User: What surface does this nanobody cover on its target, a predicted transcriptional regulator from Streptomyces?

Target, possibly a single domain: MRPLGELEAEIMNRLWTWGRPATARDVLVDLGRTRSIAYSTVKTVAEILHRKGLLRREKQGRAWLYEPTCTRQQYTASLMQDALGDNPDPAGALLSFVERMSADEVEALRSALRAAKRRSGT

Starting nanobody: QVQLQESGGGLVQAGGSLRLSCAASGRTVRNYAMGWFRQAPGKEREFVAAVNQFSDNTYYADSVKGRFTISRDNAKNTVFLQMNSLKPEDTAVYYCAGSRFVGDLYSPENVRYWGKGTQVTVSS

Predicted starting complex, target first:
Amino acid sequence: MRPLGELEAEIMNRLWTWGRPATARDVLVDLGRTRSIAYSTVKTVAEILHRKGLLRREKQGRAWLYEPTCTRQQYTASLMQDALGDNPDPAGALLSFVERMSADEVEALRSALRAAKRRSGT
Amino acid sequence: QVQLQESGGGLVQAGGSLRLSCAASGRTVRNYAMGWFRQAPGKEREFVAAVNQFSDNTYYADSVKGRFTISRDNAKNTVFLQMNSLKPEDTAVYYCAGSRFVGDLYSPENVRYWGKGTQVTVSS
């Protein structure tokens, strides 16, 4: 399993939150509110995310306009799928995960399972 | 564990077409980058084509661009490679490949899942 680096995650989280395409400069302006960071560093990491297939890009004038290829939920689901795939006892891992859930989270899970079961027909 | 099984290889004359299929089993590959590599005799395994893990974006080696088309059918957990205008230099064993990120499919060392391969032979 290979999680996102710190700056990769900060860029993805902003783009997911904004819900619209944005440039590396848009990201830099927002990141600059809490930290000192070079424009070239933001551009480089955005291009790494594009090469990974997590961002798509389109030319807008002289700059790239970036947009996530997935939702935050889809990305999170892919991490969960990876973690289960690496575990020799995925049923045991799921049980432990559920045991740490709140009552509201358990109810949300039950609802999701009912929806998934209806699609599978079992 | 994901198991990948290729089919559709064979012998074809130059200029002809073949369609390769890669069926995945064990787990869904819906959120995985999927692709194809090939290995000709005496050569290293090389990238051919890939499709993004979350979108329909596709990527091709320069040598096959415009002739090959990769696609996926998530309902069937299957990836396809349509190969048109085949040339003798396309002769190789073709391998289905899967990884978490499409960037991992440009180097064989980063590929997470490999198929067993299917032979494609293009006669002149």

Model: It covers the target's N-terminus, the stretch from R51 to L54, the T69–C70 loop and a helix bearing Y75, S78, Q81, D82 and D86. Numbering is sequential along each chain, not an antibody scheme. All structures and binding effects here are computed, not measured. Each candidate is compared with the baseline, the best design so far.

User: Are R27H and Q53D likely to make the binder stickier?

Model: No, likely far less sticky. R27 in CDR1 hydrogen-bonds to target Q81's backbone and rests on G85; Q53 in CDR2 bonds to target K52's backbone. The candidate has no reliable pose, so neither change can be singled out.

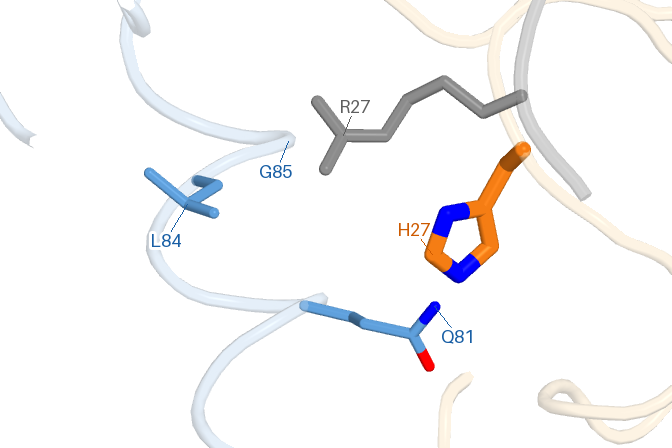
R27H near target Q81, L84 and G85, with the old side chain gray, the new one orange and target residues blue. In every panel, a dashed line is a polar contact in that particular model; a bond that most other predictions lack is treated as absent in the text.

User: Tag the predicted binding of F54D with R112Y: better, worse or tie.

Model: Worse, by a lot, with no dependable pose. F54 in CDR2 nestles among target L54, T69, C70, Y75 and S78, while R112 in CDR3 forms salt bridges with target D82 and D86. A charge in that largely nonpolar pocket and a neutral ring beside the acids could both hurt.

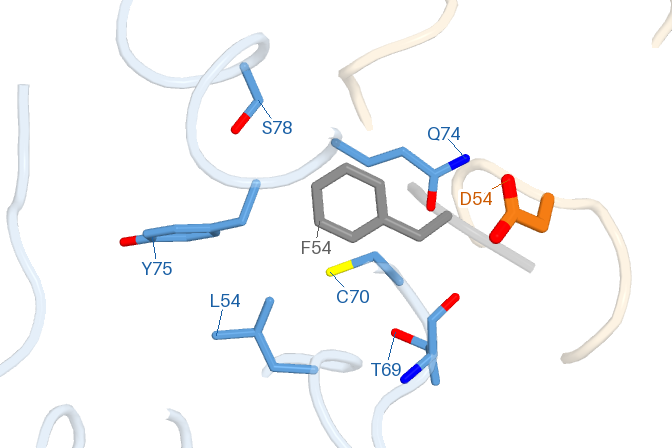
F54D, overlaid on the baseline pose, among target L54, T69, C70, Y75 and S78.

User: Do Y32L and R100S impair binding?

Model: No, they improve predicted binding. Y32 in CDR1 gives up its hydrogen bond to target D82, and leucine makes no lasting contact. In CDR3, serine trades R100's salt bridge with D82 and bond to target R2's backbone for a hydrogen bond to D82. Binder R27 now forms a salt bridge with D82, which may explain the gain. Both changes enter the baseline.

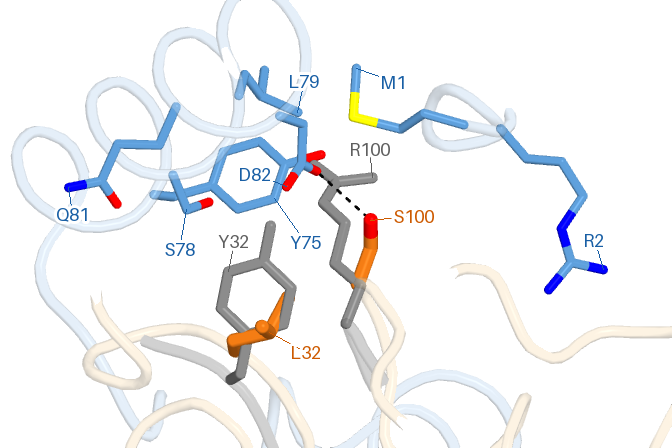
R100S and Y32L near target R2, Q81 and D82.

User: Do F54N and R112W push affinity up or down?

Model: Sharply down, the prediction says. The binder's placement becomes uncertain. Asparagine probably fills F54's pocket poorly, and tryptophan cannot supply R112's charge to target D82 and D86.

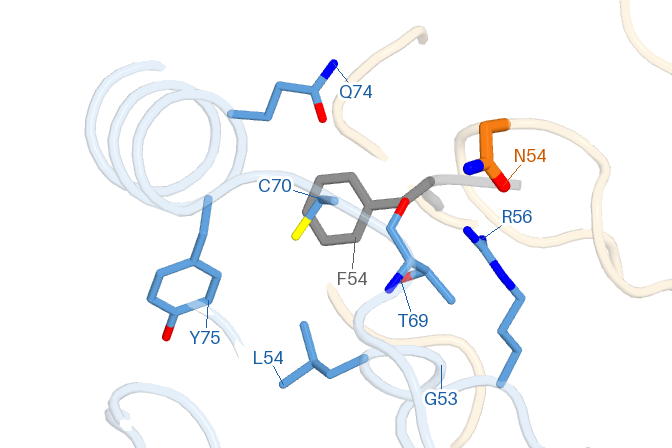
F54N, overlaid on the baseline pose, near target L54, T69, C70 and Y75.

User: Is the effect of F54L with G103Q positive, negative or null?

Model: Strongly negative for predicted affinity. Of the ring's five target partners, leucine keeps only C70, so being hydrophobic may not suffice. In CDR3, glutamine leans on target R51 and K52, but G103's backbone hydrogen bond to R51 disappears.

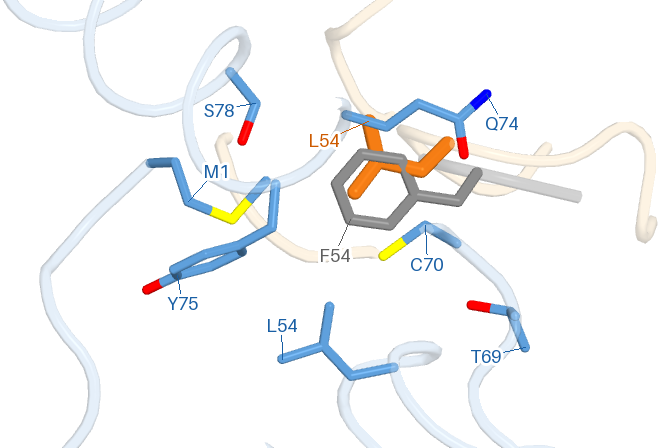
F54L near target L54, T69, C70, Y75 and S78.

User: Are T28S and Q53W likely to make it stickier?

Model: No, likely much less sticky, and no clear pose emerges. T28 in CDR1 only grazes target Q81, so I suspect the tryptophan, which may be too bulky where binder Q53 meets target K52 and G53.

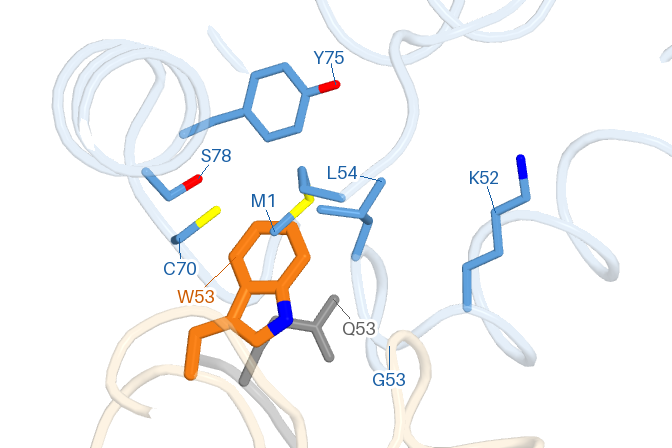
Q53W near target K52, G53 and L54.

User: How would you tag F54L with S100T?

Model: Far worse in predicted binding, with no trustworthy pose. Threonine retains the hydroxyl that S100 offers target D82, though it adds a branch. F54L appears in another large loss, which suggests, without proving, that the missing ring matters.

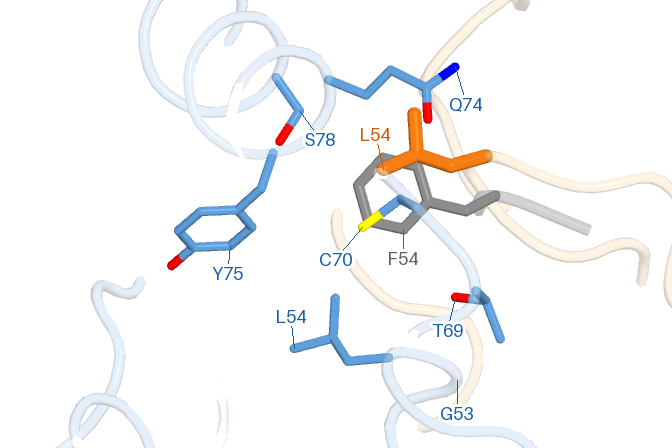
F54L beside target L54, T69, C70 and Y75.

User: Do N31R and F54G impair binding?

Model: Yes, predicted binding is severely impaired, and the pose is unresolved. N31 in CDR1 merely brushes target Q74, S78 and Q81. Glycine removes F54's entire side chain from the pocket, the likelier cause.

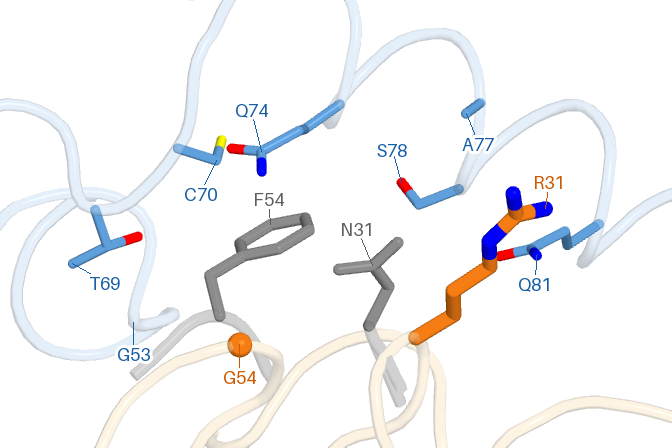
F54G and N31R, overlaid on the baseline pose, near target T69, C70, Q74, S78 and Q81.

User: Which way do T28Y and R112K move affinity?

Model: Well down, as modelled. Tyrosine gains contacts with target Q81, L84 and G85. Lysine keeps both salt bridges but loses R112's packing on target D82 and its bond to that backbone. The pose shifts, and binder R27 loses Q81 and D82. Keeping the charge is apparently not enough in this pairing.

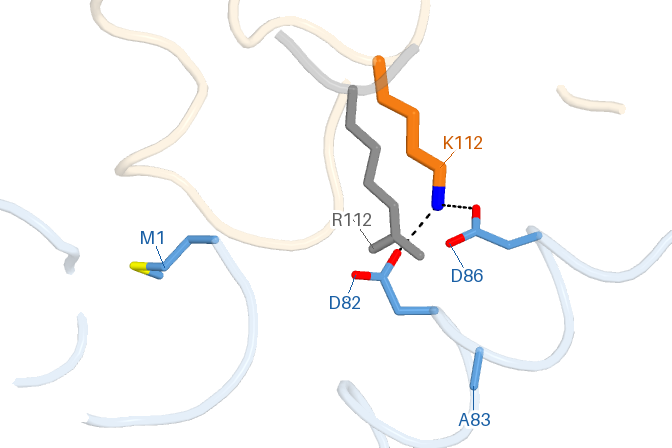
R112K near target D82 and D86.

User: Is D104T with R112G positive, negative or null?

Model: Very negative for computed affinity, with no settled pose. Both CDR3 changes remove a charge: D104 pairs with target R2, and R112 with target D82 and D86. Either loss could contribute.

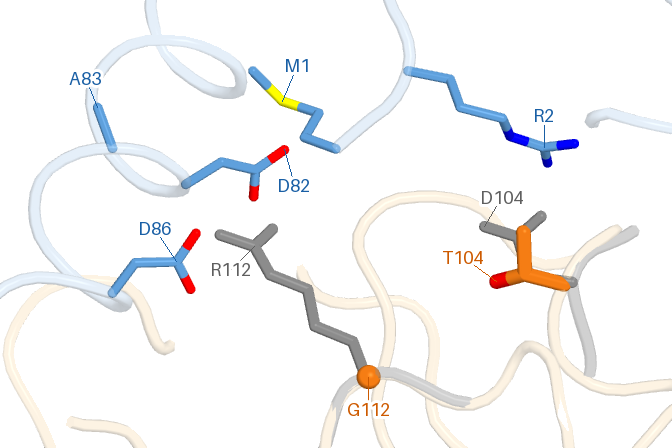
R112G and D104T, overlaid on the baseline pose, near target R2, D82 and D86.

User: Are V102I and R112G likely to make it stickier?

Model: No, likely far less sticky, and the binder cannot be placed reliably. V102 in CDR3 bonds to target K52 through its backbone, which isoleucine could also do. Losing R112's salt bridges seems the stronger explanation.

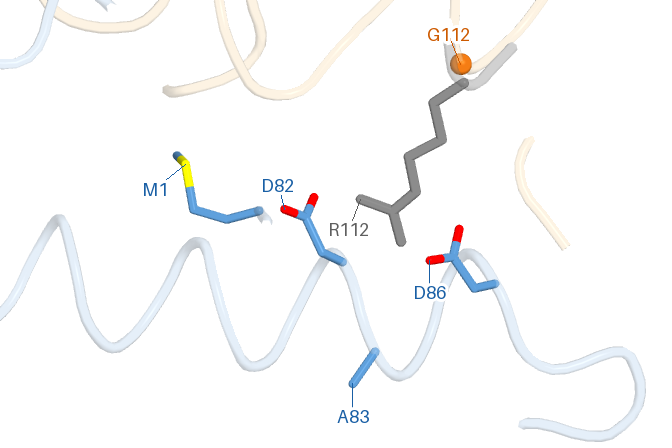
R112G near target M1, D82 and D86.

User: Better, worse or tie for Q53G with S100R?

Model: Better, by prediction. Glycine gives up binder Q53's contacts with target K52 and G53, while the restored R100 lies against target D82 and forms a salt bridge. Binder N31 gains target S78 and Q81, though the D104 bridge to target R2 goes. Charge pairing or a more pliable CDR2 may help. Both changes carry forward.

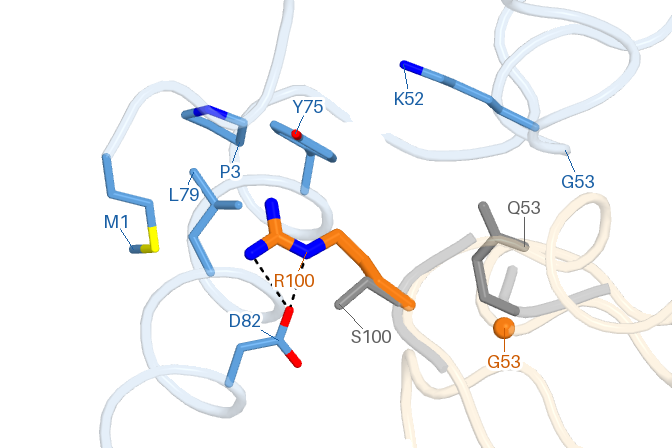
S100R and Q53G near target K52, G53, L79 and D82.

User: Do R27H and N52T impair binding?

Model: Yes, heavily in the prediction, which offers no firm pose. Histidine, shorter and mostly neutral, is unlikely to keep R27's salt bridge with target D82. Threonine may miss the bond that N52, in CDR2, makes to target G53's backbone.

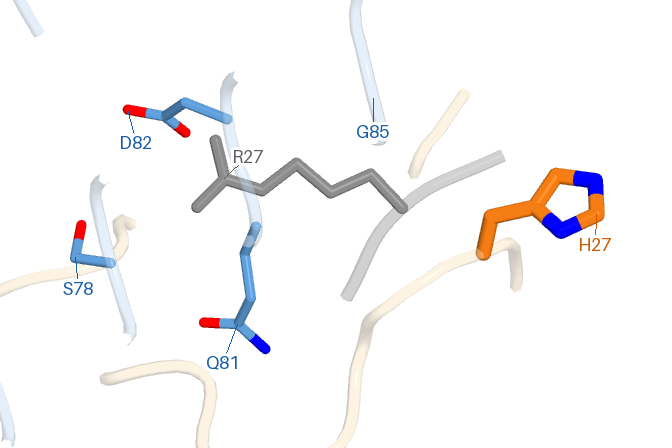
R27H near target S78, Q81, D82 and G85.

User: Do N31Y and G103A push affinity up or down?

Model: Neither direction, it seems from the prediction. Tyrosine keeps target S78 and trades N31's hydrogen bond to Q81 for contact with Q74. Alanine only skims target R51 and K52, and the backbone bonds from binder positions 102 and 103 vanish. The new packing may offset these losses. The baseline stays.

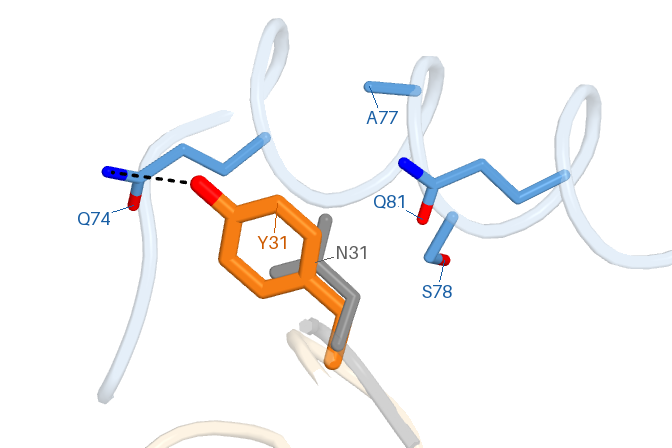
N31Y near target Q74, A77, S78 and Q81.

User: What is the effect of N52G with R100P?

Model: A large negative one on expected affinity, with the pose in doubt. Glycine removes the side chain that meets target G53. Proline cannot form R100's salt bridge with target D82 and may also distort CDR3.

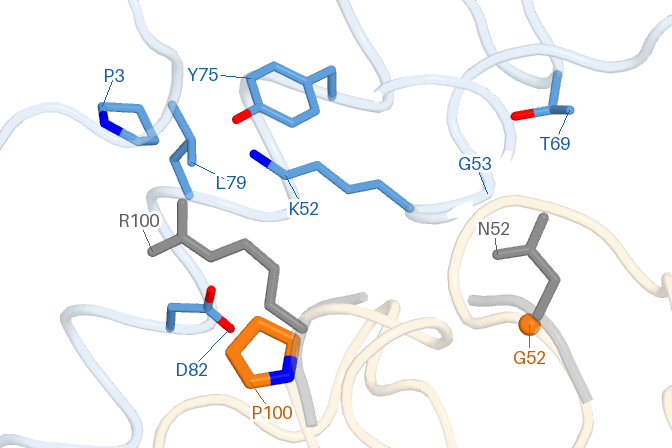
R100P and N52G, overlaid on the baseline pose, near target K52, G53, L79 and D82.

User: Are R100S and N110R likely to make it stickier?

Model: No, likely much less sticky. Serine touches target M1 and swaps the D82 salt bridge for a hydrogen bond. N110 in CDR3 has no regular partner, but arginine there sits near the like charge of target R2. Binder N31 and Y113 also lose contacts. Since R100S features in an earlier gain, repulsion or the changed context may be responsible.

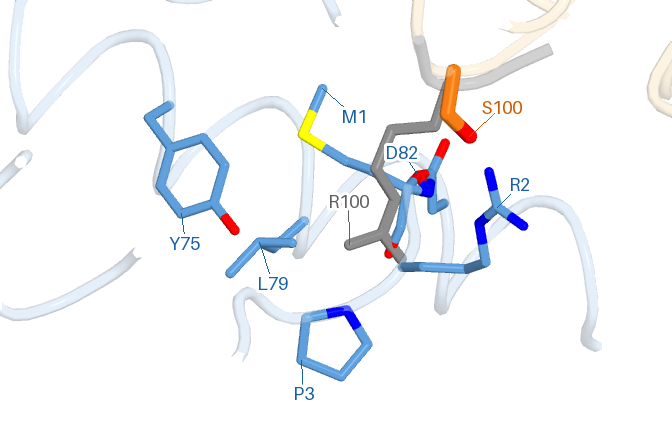
R100S near target M1, R2, L79 and D82.

User: Which tag fits S55N with F101Y?

Model: Better, as predicted. In CDR2, asparagine rests on target T69 just as serine does. In CDR3, tyrosine keeps F101's packing on target K52 and L54, adds Y75, and hydrogen-bonds to Y75 and P3's backbone. The hydroxyl plausibly helps by finding polar partners around the ring, though it is not tested alone. Both changes join the baseline.

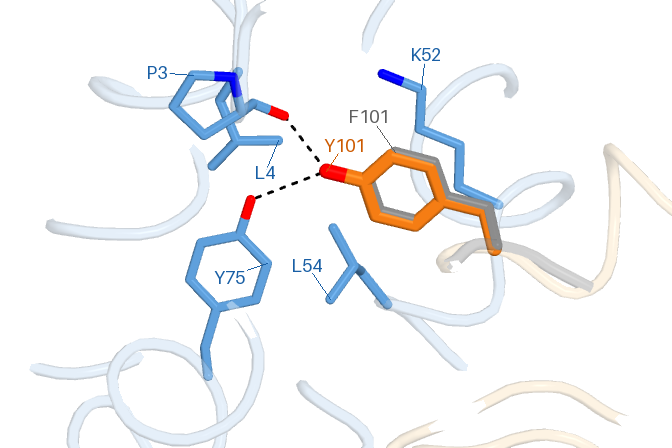
F101Y near target P3, K52, L54 and Y75.

User: Do N52I and Y101H impair binding?

Model: Yes, predicted binding falls steeply, and no convincing pose remains. Isoleucine lacks the amide binder N52 presents to target G53, and histidine probably falls short of Y101's reach to target P3 and Y75.

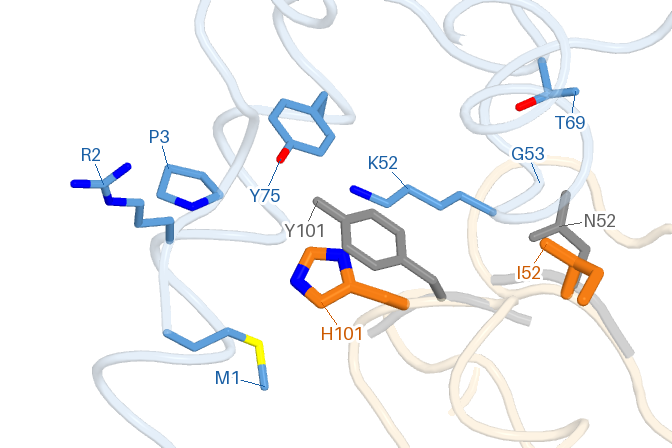
Y101H and N52I, overlaid on the baseline pose, near target P3, K52, G53 and Y75.

User: Which design comes out best, and what does this target want?

Model: The best carries Y32L, Q53G, S55N and F101Y, with R100 restored. Its predicted binding is far better than the start's, and its interface is modelled with moderate confidence.

Final nanobody: QVQLQESGGGLVQAGGSLRLSCAASGRTVRNLAMGWFRQAPGKEREFVAAVNGFNDNTYYADSVKGRFTISRDNAKNTVFLQMNSLKPEDTAVYYCAGSRYVGDLYSPENVRYWGKGTQVTVSS

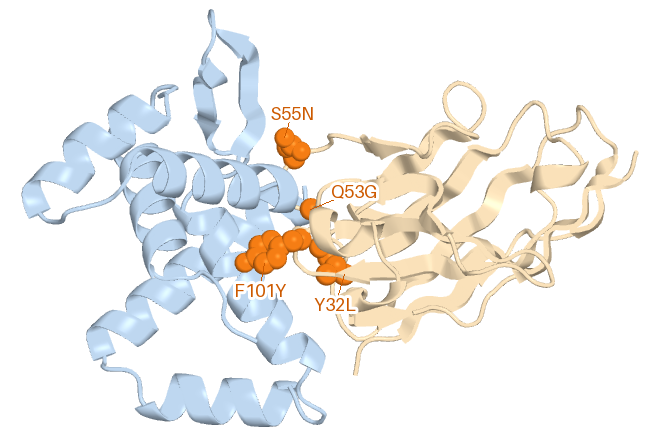
The final complex, with the target pale blue, the binder pale orange and side chains that differ from the start as orange spheres.

The predictions favor two aromatic anchors on the binder: F54 in the pocket formed by target L54, T69, C70, Y75 and S78, and Y101 reaching target P3 and Y75. They favor arginines at binder 27, 100 and 112 around target D82, with R112 also reaching D86, although serine can serve at 100. Binder N52, V102 and G103 hydrogen-bond to the target's R51–G53 backbone, with some apparent leeway for a small residue at 103.

Every candidate replacing binder R27, N52, F54 or R112 fares much worse, so these are best kept. Bulk or negative charge at binder 53 and positive charge at 110, near target R2, also look worth avoiding. Because all changes come in pairs, these preferences remain inferences.